Student: The target is ribosome-binding factor A from Brockia lithotrophica, possibly a single domain of it.
Target sequence: MGKVRAMRVAEGIRREVGELLLRGVKDPRLKHFHVTRVEVSQDLSVARVHVGFLGPEAEEAAAFAALERAAGFFRSEVGKVLGLRHAPEIRFHLDPSARHSQRIQELLREVREEASASPGFAQDSQEPERGTFEEPHG
The starting binder is an antibody Fv, heavy chain (HC) and light chain (LC), each numbered sequentially from 1.
Starting sequences: VH: EVQLVESGGGLVQPGGSLRLSCSASGFTFSYHFMHWVRQVPGKGLVWISFTAAEEDYTAYADSVRGRFIISRDNAKNTLYLEMNNLRGEDTAVYYCAREEIGDSDWGQGTLVTVSS VL: DIQLTQSPDSLAVSLGERATINCKSSQSLFDSPLGNNLLNWYQQRPGQPPRLLIHWASRRASGVPDRFSGSGFGTDFTLTITSLQAEDVAIYYCQQSFSEVPTFGQGTKLEIK

This is the structural model for those sequences.
Amino acid sequence: MGKVRAMRVAEGIRREVGELLLRGVKDPRLKHFHVTRVEVSQDLSVARVHVGFLGPEAEEAAAFAALERAAGFFRSEVGKVLGLRHAPEIRFHLDPSARHSQRIQELLREVREEASASPGFAQDSQEPERGTFEEPHG
Amino acid sequence: EVQLVESGGGLVQPGGSLRLSCSASGFTFSYHFMHWVRQVPGKGLVWISFTAAEEDYTAYADSVRGRFIISRDNAKNTLYLEMNNLRGEDTAVYYCAREEIGDSDWGQGTLVTVSS
Amino acid sequence: DIQLTQSPDSLAVSLGERATINCKSSQSLFDSPLGNNLLNWYQQRPGQPPRLLIHWASRRASGVPDRFSGSGFGTDFTLTITSLQAEDVAIYYCQQSFSEVPTFGQGTKLEIK
């Protein structure tokens, strides 16, 4: 019950924060963010909004600080649009995987282009050392 | 602009199987819970199943659990309902519906008739 | 499962008049963490799929005329249609999203007298 409700609220927040980032913010630095995922606590008090940044790397930290300062605006707009009387607190987390995924896709495209010109490259398959795997909670 | 189009309905014998599809357009399919709801002609609405946006959670009405399988392909913007061991009571119009907090969108439905 | 019972099963109302439909839940639909009652109202016109009218007891969905309003708390909910129009001829369903398994009321048929 609480899990499914948290998931539904998370998907509503994902949609509305994404829409706000596209059309609803005045600060142009915030337009470089996109939502990658949203997790809502089971008591519905907190929404963790993971974002990727697709702007110039040198601007990322300042833009994210501006995004964090706007959390109250996002909470207020999300609550208004979704009709939530008790909107979750919005907490942003910068997700480096979006930038890494874009970079990885660029590298794979370059490898494919080189492979069409000559026989292929060996894939990097060796993992560096790995720390203790930790489940966040179950 | 949001469009949901169900297909795959038809006449099937008791004990048979059928697979329904729902083609979605006009929105970001991967952001939404999707549902199947059925309606026996002249009767009320009965919820059947939903799947979460990333298919990381599914739920079924007791009447279909173990016989029906909901799934989705977010790359093809398509929702599916695999229906097995069909019974006469499964005869209905089957609707595909998009969940949205504060709104919802429904297809026109596809008729499934289970009869010998 | 949460049972929803609508009353009346059918009603006939003159154009321009008020129609009132009630929905009673077998258990409270109030979600204390959100502060909302998780009861929706749907309209189904003849030959059409259902359309969401009211979200979470009292919020009108996009494009729904002001003559539709919802109210209620806990187990008792009401859909009110003022200034009834010909296009309001439909079957109306309440639906709960409080539990994991959504359920619908049995429906209320609204006709023009």
């Amino acid at each position: 019950m609480g899990k499914v409700r948290a998931m539904r609220v998370a998907e509503g927040i994902r949609r509305e924060v994404g829409e706000l980032l596209l059309r609803g913010v005045k600060d142009p630095r915030l337009k470089h963010f996109h939502v990658t995922r949203v997790e809502v606590s089971q008591d519905l008090s907190v929404a963790r909004v993971h974002v990727g940044f697709l702007g110039p790397e040198a601007e990322e930290a300042a833009a994210f600080a501006a995004l964090e300062r706007a959390a109250g605006f996002f909470r207020s707009e999300v609550g208004k649009v979704l009709g939530l009387r008790h909107a979750p607190e919005i907490r942003f987390h910068l997700d480096p995987s979006a930038r890494h995924s874009q970079r990885i896709q660029e590298l794979l495209r370059e490898v494919r282009e080189e492979a069409s010109a000559s026989p292929g490259f060996a894939q990097d398959s060796q993992e560096p050392e790995r720390g203790t795997f930790e489940e966040p909670h179950g | 602009e949001v469009q949901l189009v169900e297909s795959g309905g038809g006449l099937v014998q008791p004990g048979g199987s059928l697979r329904l599809s729902c083609s979605a357009s006009g929105f970001t399919f991967s952001y939404h819970f999707m549902h199947w709801v059925r309606q026996v002609p002249g009767k009320g609405l009965v919820w059947i199943s939903f799947t979460a946006a990333e298919e990381d959670y599914t739920a079924y009405a007791d009447s279909v659990r173990g016989r029906f399988i909901i799934s989705r392909d977010n790359a093809k913007n398509t929702l599916y309902l695999e229906m097995n061991n069909l019974r006469g009571e499964d005869t209905a119009v089957y609707y595909c519906a998009r969940e949205e907090i504060g709104d919802s969108d429904w297809g026109q439905g596809t008729l499934v008739t289970v009869s010998s | 499962d949460i049972q929803l019972t609508q009353s009346p099963d059918s009603l006939a109302v003159s154009l321009g008049e008020r129609a009132t439909i009630n929905c009673k839940s077998s258990q409270s639909l109030f979600d204390s963490p959100l502060g909302n009652n998780l009861l929706n109202w749907y309209q189904q016109r003849p030959g059409q799929p259902p359309r969401l009218l009211i979200h979470w007891a009292s919020r009108r969905a996009s494009g729904v005329p002001d003559r539709f309003s919802g109210s209620g708390f806990g187990t008792d909910f009401t859909l009110t249609i003022t200034s009834l129009q010909a296009e309001d001829v439909a079957i109306y369903y309440c639906q709960q999203s409080f539990s994991e398994v959504p359920t619908f009321g049995q429906g209320t048929k609204l006709e023009i007298k």

Tutor: No lab measurement stands behind anything here: the structures are computed, and each effect is called from a structure prediction model's interface score.

Student: The first edit is HC Ala52 to Gly, in CDR-H2. In the starting design, Ala52 makes only slight contact with target Met7 and Glu11. Does the Ala52 to Gly variant lose affinity for the target?

Tutor: Yes, affinity is predicted to be lost, so the starting design stays the incumbent. Gly52 has no lasting contact with the target. Nearby, HC His32 gains a hydrogen bond to target Glu11, but HC Phe33 no longer rests against target Arg8 and Glu11. A likely reason is that glycine, with no side chain, leaves this spot emptier and looser.

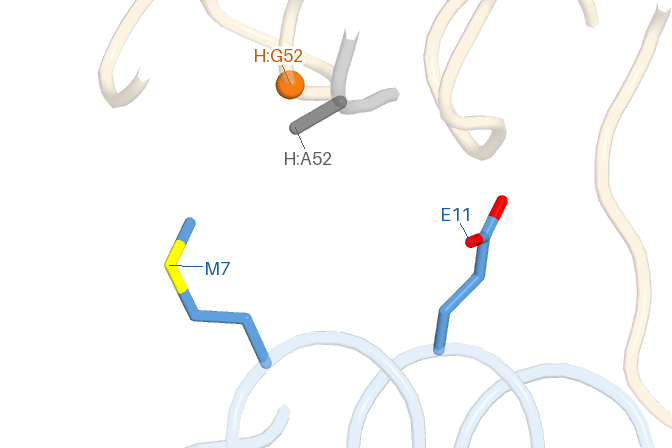
HC Ala52 to Gly near target Met7 and Glu11, with the old side chain in gray, the new one in orange and the target's residues in blue. Each close-up shows one of several predicted models, with close polar atoms joined by dashes; the text follows the consensus of the predictions, so the two can differ.

Student: Next come two edits together: HC His32 to Asp in CDR-H1 and HC Glu100 to Arg in CDR-H3. His32 lightly touches target Glu11 and Arg15, while Glu100 forms a salt bridge with Arg15. How would you classify the effect on interface affinity: enhancing, neutral or detrimental?

Tutor: Enhancing, according to the model, and this variant becomes the incumbent. Asp32 now forms the salt bridge with target Arg15. Arg100 still lies against Arg15, although the two carry like charge. An acid at 32 plausibly suits a basic neighbor, but Arg100 gives up just such a pairing, so the contacts don't show how the gain divides between the two edits.

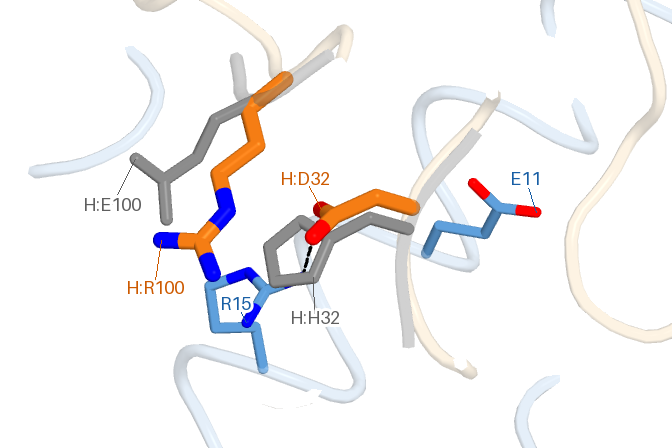
HC His32 to Asp and HC Glu100 to Arg, with target Glu11 and Arg15.

Student: Now three edits on that incumbent: HC Asp32 to His, HC Arg100 to Glu and HC Glu54 to Gln. The first two restore the starting residues. Asp32 pairs with target Arg15, Arg100 lies along Arg15, and Glu54, in CDR-H2, forms a salt bridge with target Arg14. Tighter or looser binding?

Tutor: Looser, by prediction, and the incumbent stays. Glu100 recovers its salt bridge with Arg15, but His32 only grazes target Glu11 and Arg14, and Gln54 has no lasting contact. The likely cost is in charge: two acids that faced arginines are gone and only one has returned. Which edit matters most is not isolated.

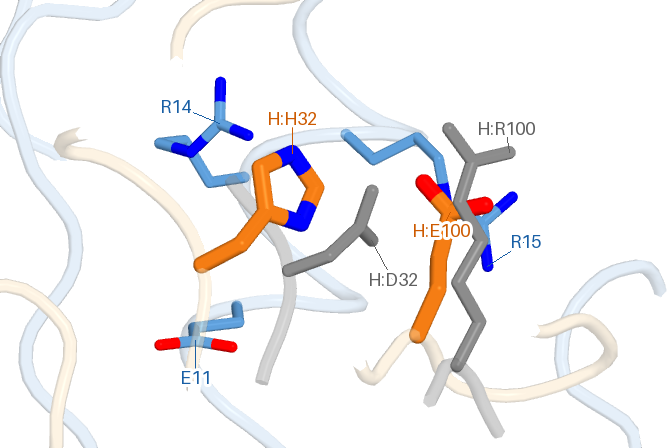
HC Asp32 to His and HC Arg100 to Glu, near target Glu11, Arg14 and Arg15.

Student: The next variant changes the light chain: Gly35 to Gln and Asn36 to Arg in CDR-L1, and Arg59 to Ile in CDR-L2. Gly35 has no lasting contact, and Asn36 lightly touches target Gly83 and Arg85. The side chain of Arg59 hydrogen-bonds to the backbone of Gly83. Would this be a step backward for the binder?

Tutor: No, a step forward as modelled, and this variant is the new incumbent. The binding pose shifts. Gln35 makes a hydrogen bond to target Arg85 through its own backbone. The Arg36 side chain hydrogen-bonds to the backbone of Gly83 and lies against Arg85 despite the like charge. Ile59 touches nothing. Perhaps the longer side chain at 36 takes over the Gly83 contact that Arg59 gives up, though the three edits are not separated.

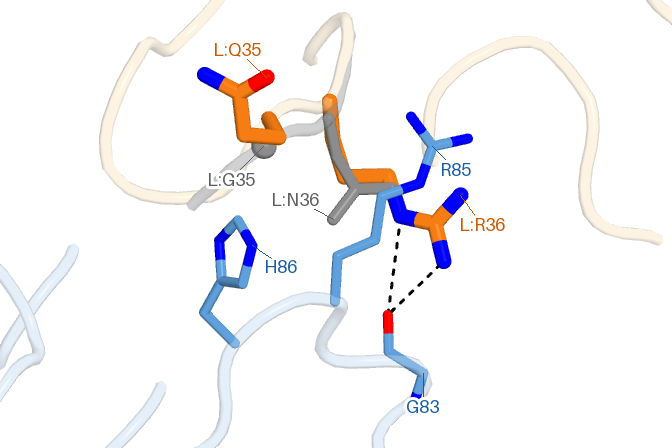
LC Gly35 to Gln and LC Asn36 to Arg, beside target Gly83, Arg85 and His86.

Student: Back to the heavy chain, with Tyr31 to Glu in CDR-H1 and Glu54 to Gln in CDR-H2. Tyr31 rests against target Arg14 and Arg15, and Glu54 holds its salt bridge with Arg14. After both edits, how well does this binder bind?

Tutor: Probably about as well as before, so the incumbent is kept. The pose shifts again. Glu31 makes only light contact with target Glu11, Arg14 and Arg15, while the Gln54 side chain hydrogen-bonds to the backbone of target Val38. HC Glu55 also comes to rest on target Met7. These new contacts may offset the lost aromatic contact and salt bridge.

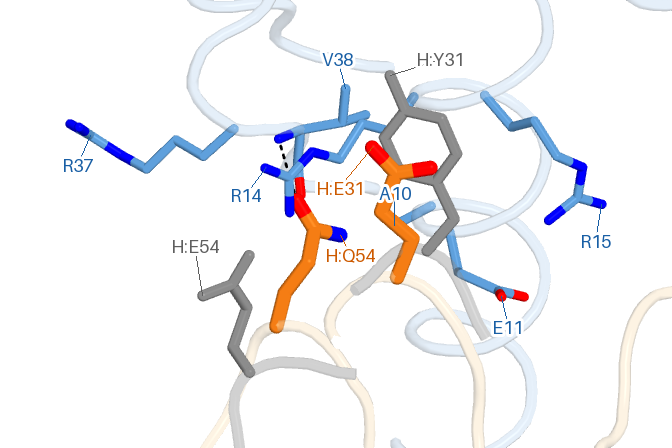
HC Tyr31 to Glu and HC Glu54 to Gln, around target Ala10, Glu11, Arg14, Arg15, Arg37 and Val38.

Student: Then HC Phe33 to Thr, in CDR-H1, with HC Ala52 to Val. Phe33 lies across target Val4, Met7, Arg8 and Glu11, and Ala52 only brushes Met7 and Glu11. Would the binder bind better or worse?

Tutor: Neither; the prediction is similar binding, and the incumbent stands. Thr33 hydrogen-bonds to target Arg8 and Glu11, and Val52 now sits against Met7. The pose moves, and HC Tyr31 loses its contact with target Arg15. Plausibly, the polar bonds of threonine and the extra bulk of valine make up for the missing aromatic ring. Neither edit is tested alone here.

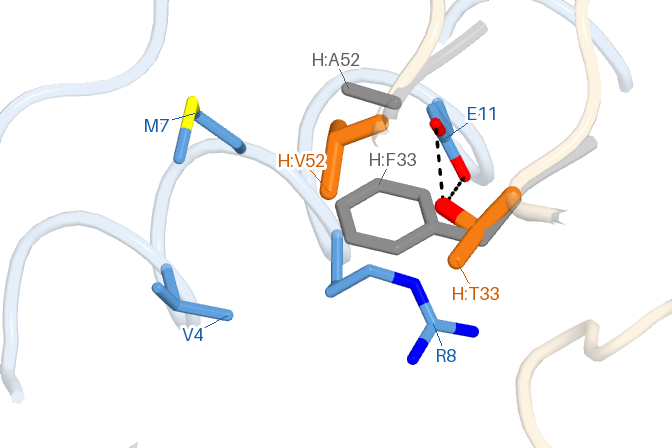
HC Phe33 to Thr and HC Ala52 to Val, close to target Val4, Met7, Arg8 and Glu11.

Student: The next pair is HC Asp56 to His, in CDR-H2, and LC Leu34 to Ala, in CDR-L1. Asp56 has slight contact with target Met7. Leu34 nestles against target Arg5 and Leu44. Does this variant lose affinity for the target?

Tutor: Yes, and the predicted loss is large; the incumbent remains. Ala34 has only light contact with target Leu44 and Arg85, and His56 has none that lasts. The pose shifts, LC Pro33 leaves Arg5, and LC Gln35 loses its backbone hydrogen bond to Arg85. Alanine is probably too small to replace leucine's greasy contact, though the histidine edit could contribute.

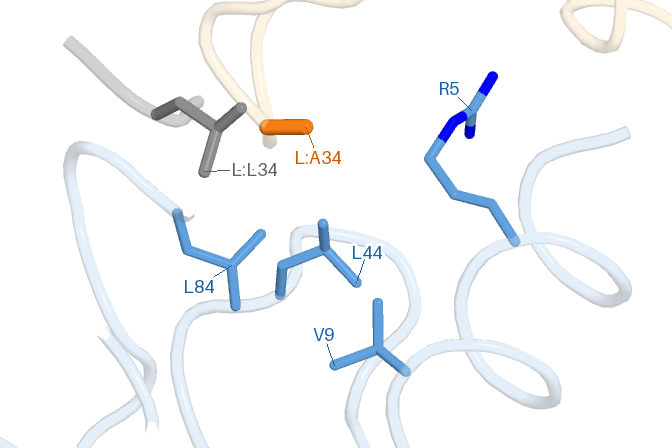
LC Leu34 to Ala, with target Arg5, Val9, Leu44 and Leu84.

Student: Next, a single edit in CDR-L1: LC Ser32 to Lys. Ser32 has no lasting contact with the target. Enhancing, neutral or detrimental?

Tutor: Neutral, as far as the model can tell, so the incumbent is unchanged. Lys32 makes no lasting contact either, although the pose shifts. A side chain pointing away from the target would be expected to matter little.

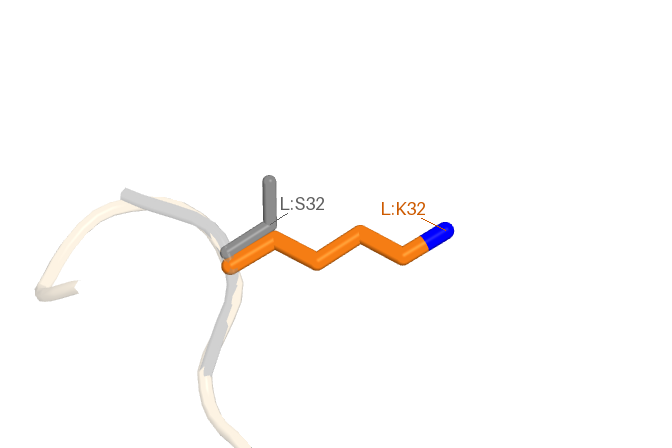
LC Ser32 to Lys, with no target residue close enough to be drawn.

Student: HC Ala53 to Gly, in CDR-H2, comes next. Ala53 touches target Glu11 and hydrogen-bonds to it through its own backbone. Tighter or looser binding after this edit?

Tutor: Tighter, the model predicts, and this variant becomes the incumbent. Gly53 itself keeps no lasting contact. The pose shifts, so that HC Tyr31 hydrogen-bonds to target Arg14, though it leaves Arg15, and HC Glu55 settles on target Met7. The smaller residue may let its neighbors resettle, but the contacts alone don't really explain the gain.

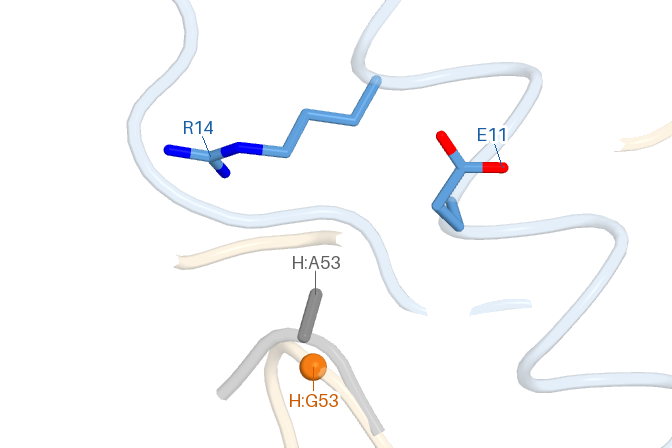
HC Ala53 to Gly, near target Glu11 and Arg14.

Student: Now LC Ile59 to Arg, which brings back the starting residue in CDR-L2. Ile59 has no lasting contact. Would that be a step backward for this binder?

Tutor: No, more like standing still, on the computed evidence. The incumbent keeps its isoleucine. Arg59 only skims target Leu82 and Gly83. With LC Arg36 already bonded to the Gly83 backbone, a second arginine there probably adds little.

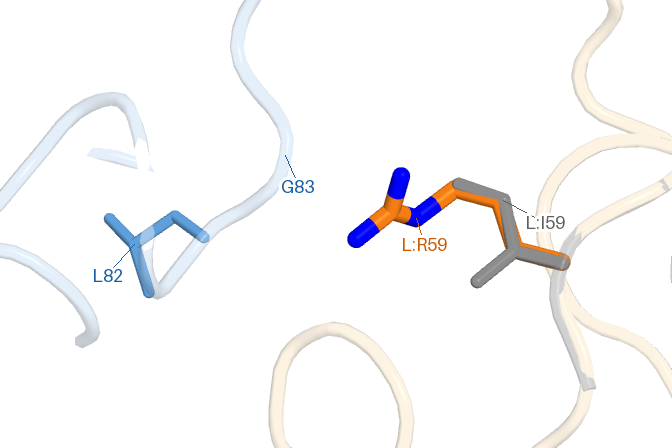
LC Ile59 to Arg, by target Leu82 and Gly83.

Student: Three edits follow together: HC Arg100 to Asn, LC Asp31 to Trp in CDR-L1 and LC Trp56 to His in CDR-L2. Arg100 lies against target Arg15, Asp31 forms a salt bridge with target Arg5, and Trp56 covers target Leu84. After these edits, how well does this binder bind?

Tutor: Probably far less well than before, so the incumbent holds. There are new contacts: Trp31 sits on target Arg5, Val9 and Leu44, the Asn100 side chain hydrogen-bonds to the backbone of target Gly12, and the His56 side chain does the same with that of target Leu82. But the salt bridge to Arg5 is gone, and LC Pro33 and Leu34 both leave Arg5. Losing the acid that faces Arg5 is one likely cause, though the edits can't be told apart.

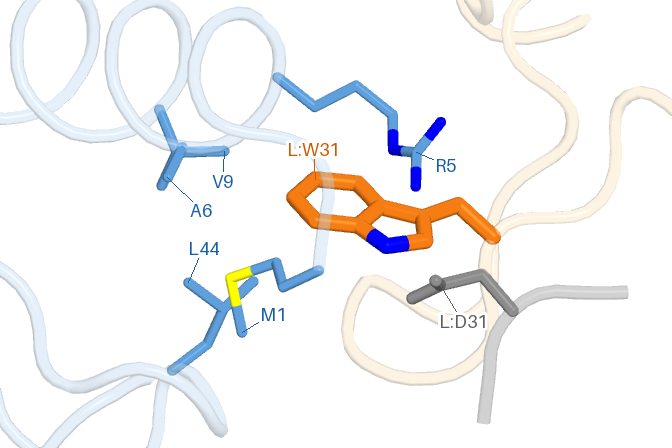
LC Asp31 to Trp, among target Met1, Arg5, Ala6, Val9 and Leu44.

Student: Next is LC Ser99 to Asp, in CDR-L3. Ser99 makes no lasting contact. Would the binder bind better or worse?

Tutor: Neither; it should be similar, by prediction, and the incumbent stays. Asp99 also finds no lasting contact, so its new charge probably sits too far from the target to count for much.

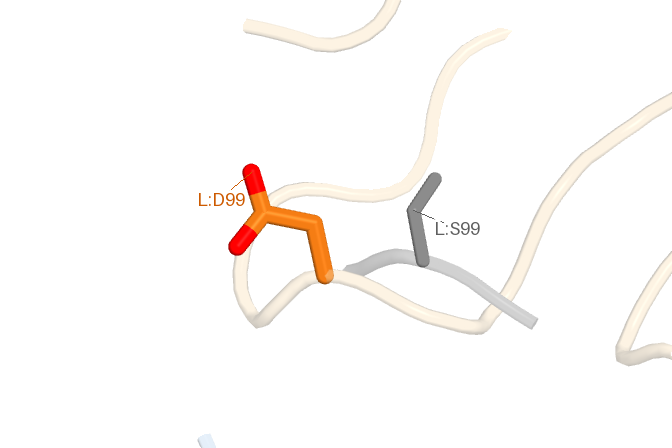
LC Ser99 to Asp, with no target residue near enough to be drawn.

Student: HC Glu99 to Asp, in CDR-H3, keeps the charge but shortens the side chain. Glu99 lies against target Arg8 and forms a salt bridge with it. Does this variant lose affinity for the target?

Tutor: No, affinity is preserved in the prediction, and the incumbent is retained. Asp99 keeps the salt bridge with Arg8 but loses the broader contact alongside it. The negative charge seems to matter more here than the extra length.

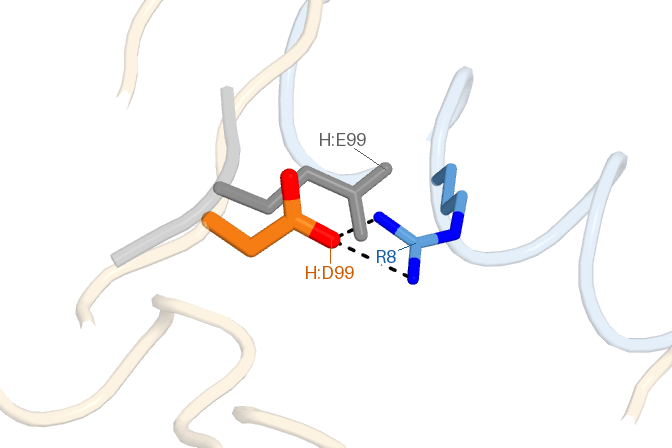
HC Glu99 to Asp, facing target Arg8.

Student: Then LC Leu34 to Trp, on its own. Leu34 rests against target Arg5 and Leu44. Enhancing, neutral or detrimental?

Tutor: Detrimental, and strongly so in the model; the incumbent stays. Trp34 reaches target Arg5, Val9, Leu44 and Leu84, a wider spread than leucine has, while LC Pro33 loses its contact with Arg5. The contacts alone would not suggest so large a loss. Tryptophan may simply be too bulky for the space.

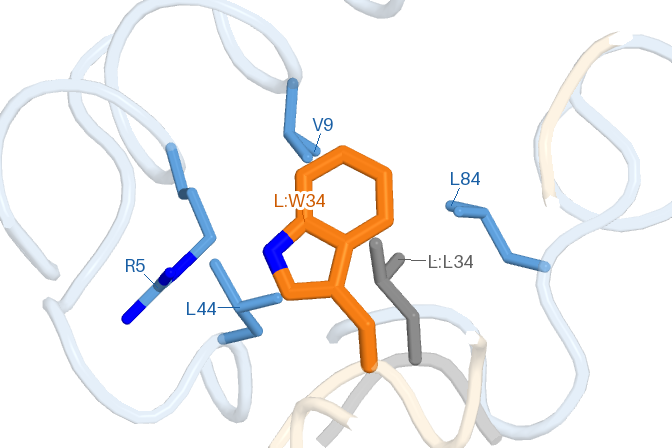
LC Leu34 to Trp, with target Arg5, Val9, Leu44 and Leu84.

Student: That is the last variant. Which design ends up best?

Tutor: The one that arises with HC Ala53 to Gly. It also carries HC Asp32 and Arg100, and LC Gln35, Arg36 and Ile59. It is predicted to bind far better than the starting design, with a confidently modelled interface.
Final sequences: VH: EVQLVESGGGLVQPGGSLRLSCSASGFTFSYDFMHWVRQVPGKGLVWISFTAGEEDYTAYADSVRGRFIISRDNAKNTLYLEMNNLRGEDTAVYYCARERIGDSDWGQGTLVTVSS VL: DIQLTQSPDSLAVSLGERATINCKSSQSLFDSPLQRNLLNWYQQRPGQPPRLLIHWASIRASGVPDRFSGSGFGTDFTLTITSLQAEDVAIYYCQQSFSEVPTFGQGTKLEIK

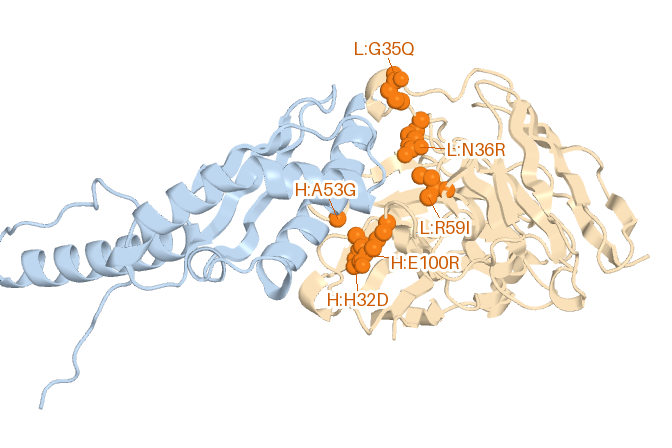
The whole final complex, with the target in pale blue, the binder in pale orange and the side chains that differ from the start as orange spheres.

Student: What does this target want from a binder, then?

Tutor: The predictions favor acids facing its arginines, greasy side chains of the right size between them, and polar contacts along the loop around Gly83 and Arg85.

On the acidic side, HC Glu99 pairs with target Arg8, and aspartate serves there too. LC Asp31 pairs with Arg5, and the variant that replaces it with tryptophan fares far worse, though other edits come with it. HC Glu54 pairs with Arg14, but glutamine is tolerated in one combination and sits in a losing one in another, so its importance is unsettled.

On the greasy side, LC Leu34 gives the clearest lesson: tryptophan alone is strongly unfavorable, and alanine appears in another large loss, so a medium-sized side chain looks best. HC Phe33 and Tyr57 cover Val4 and Met7, and LC Trp56 covers Leu84, but threonine at HC 33 is tolerated alongside valine at HC 52.

Small changes of size in CDR-H2 matter as well. Glycine is unfavorable at HC 52 in the starting design but favorable at HC 53 in a later one, so neighboring positions need separate tests.

For the loop, LC Gln35 and Arg36 are favored as part of a group, and with them in place LC 59 can be isoleucine or arginine. HC Asp32 and Arg100 are favored as a pair. Arg100 lies near Arg15 despite the like charge, and in the final model Asp32 sits close to Glu11, another like charge, so neither is a rule to copy.

Avoid over- or underfilling the LC 34 site, and be wary of removing the acid that faces Arg5. Expect little from edits at positions that don't reach the target, such as LC 32 and 99.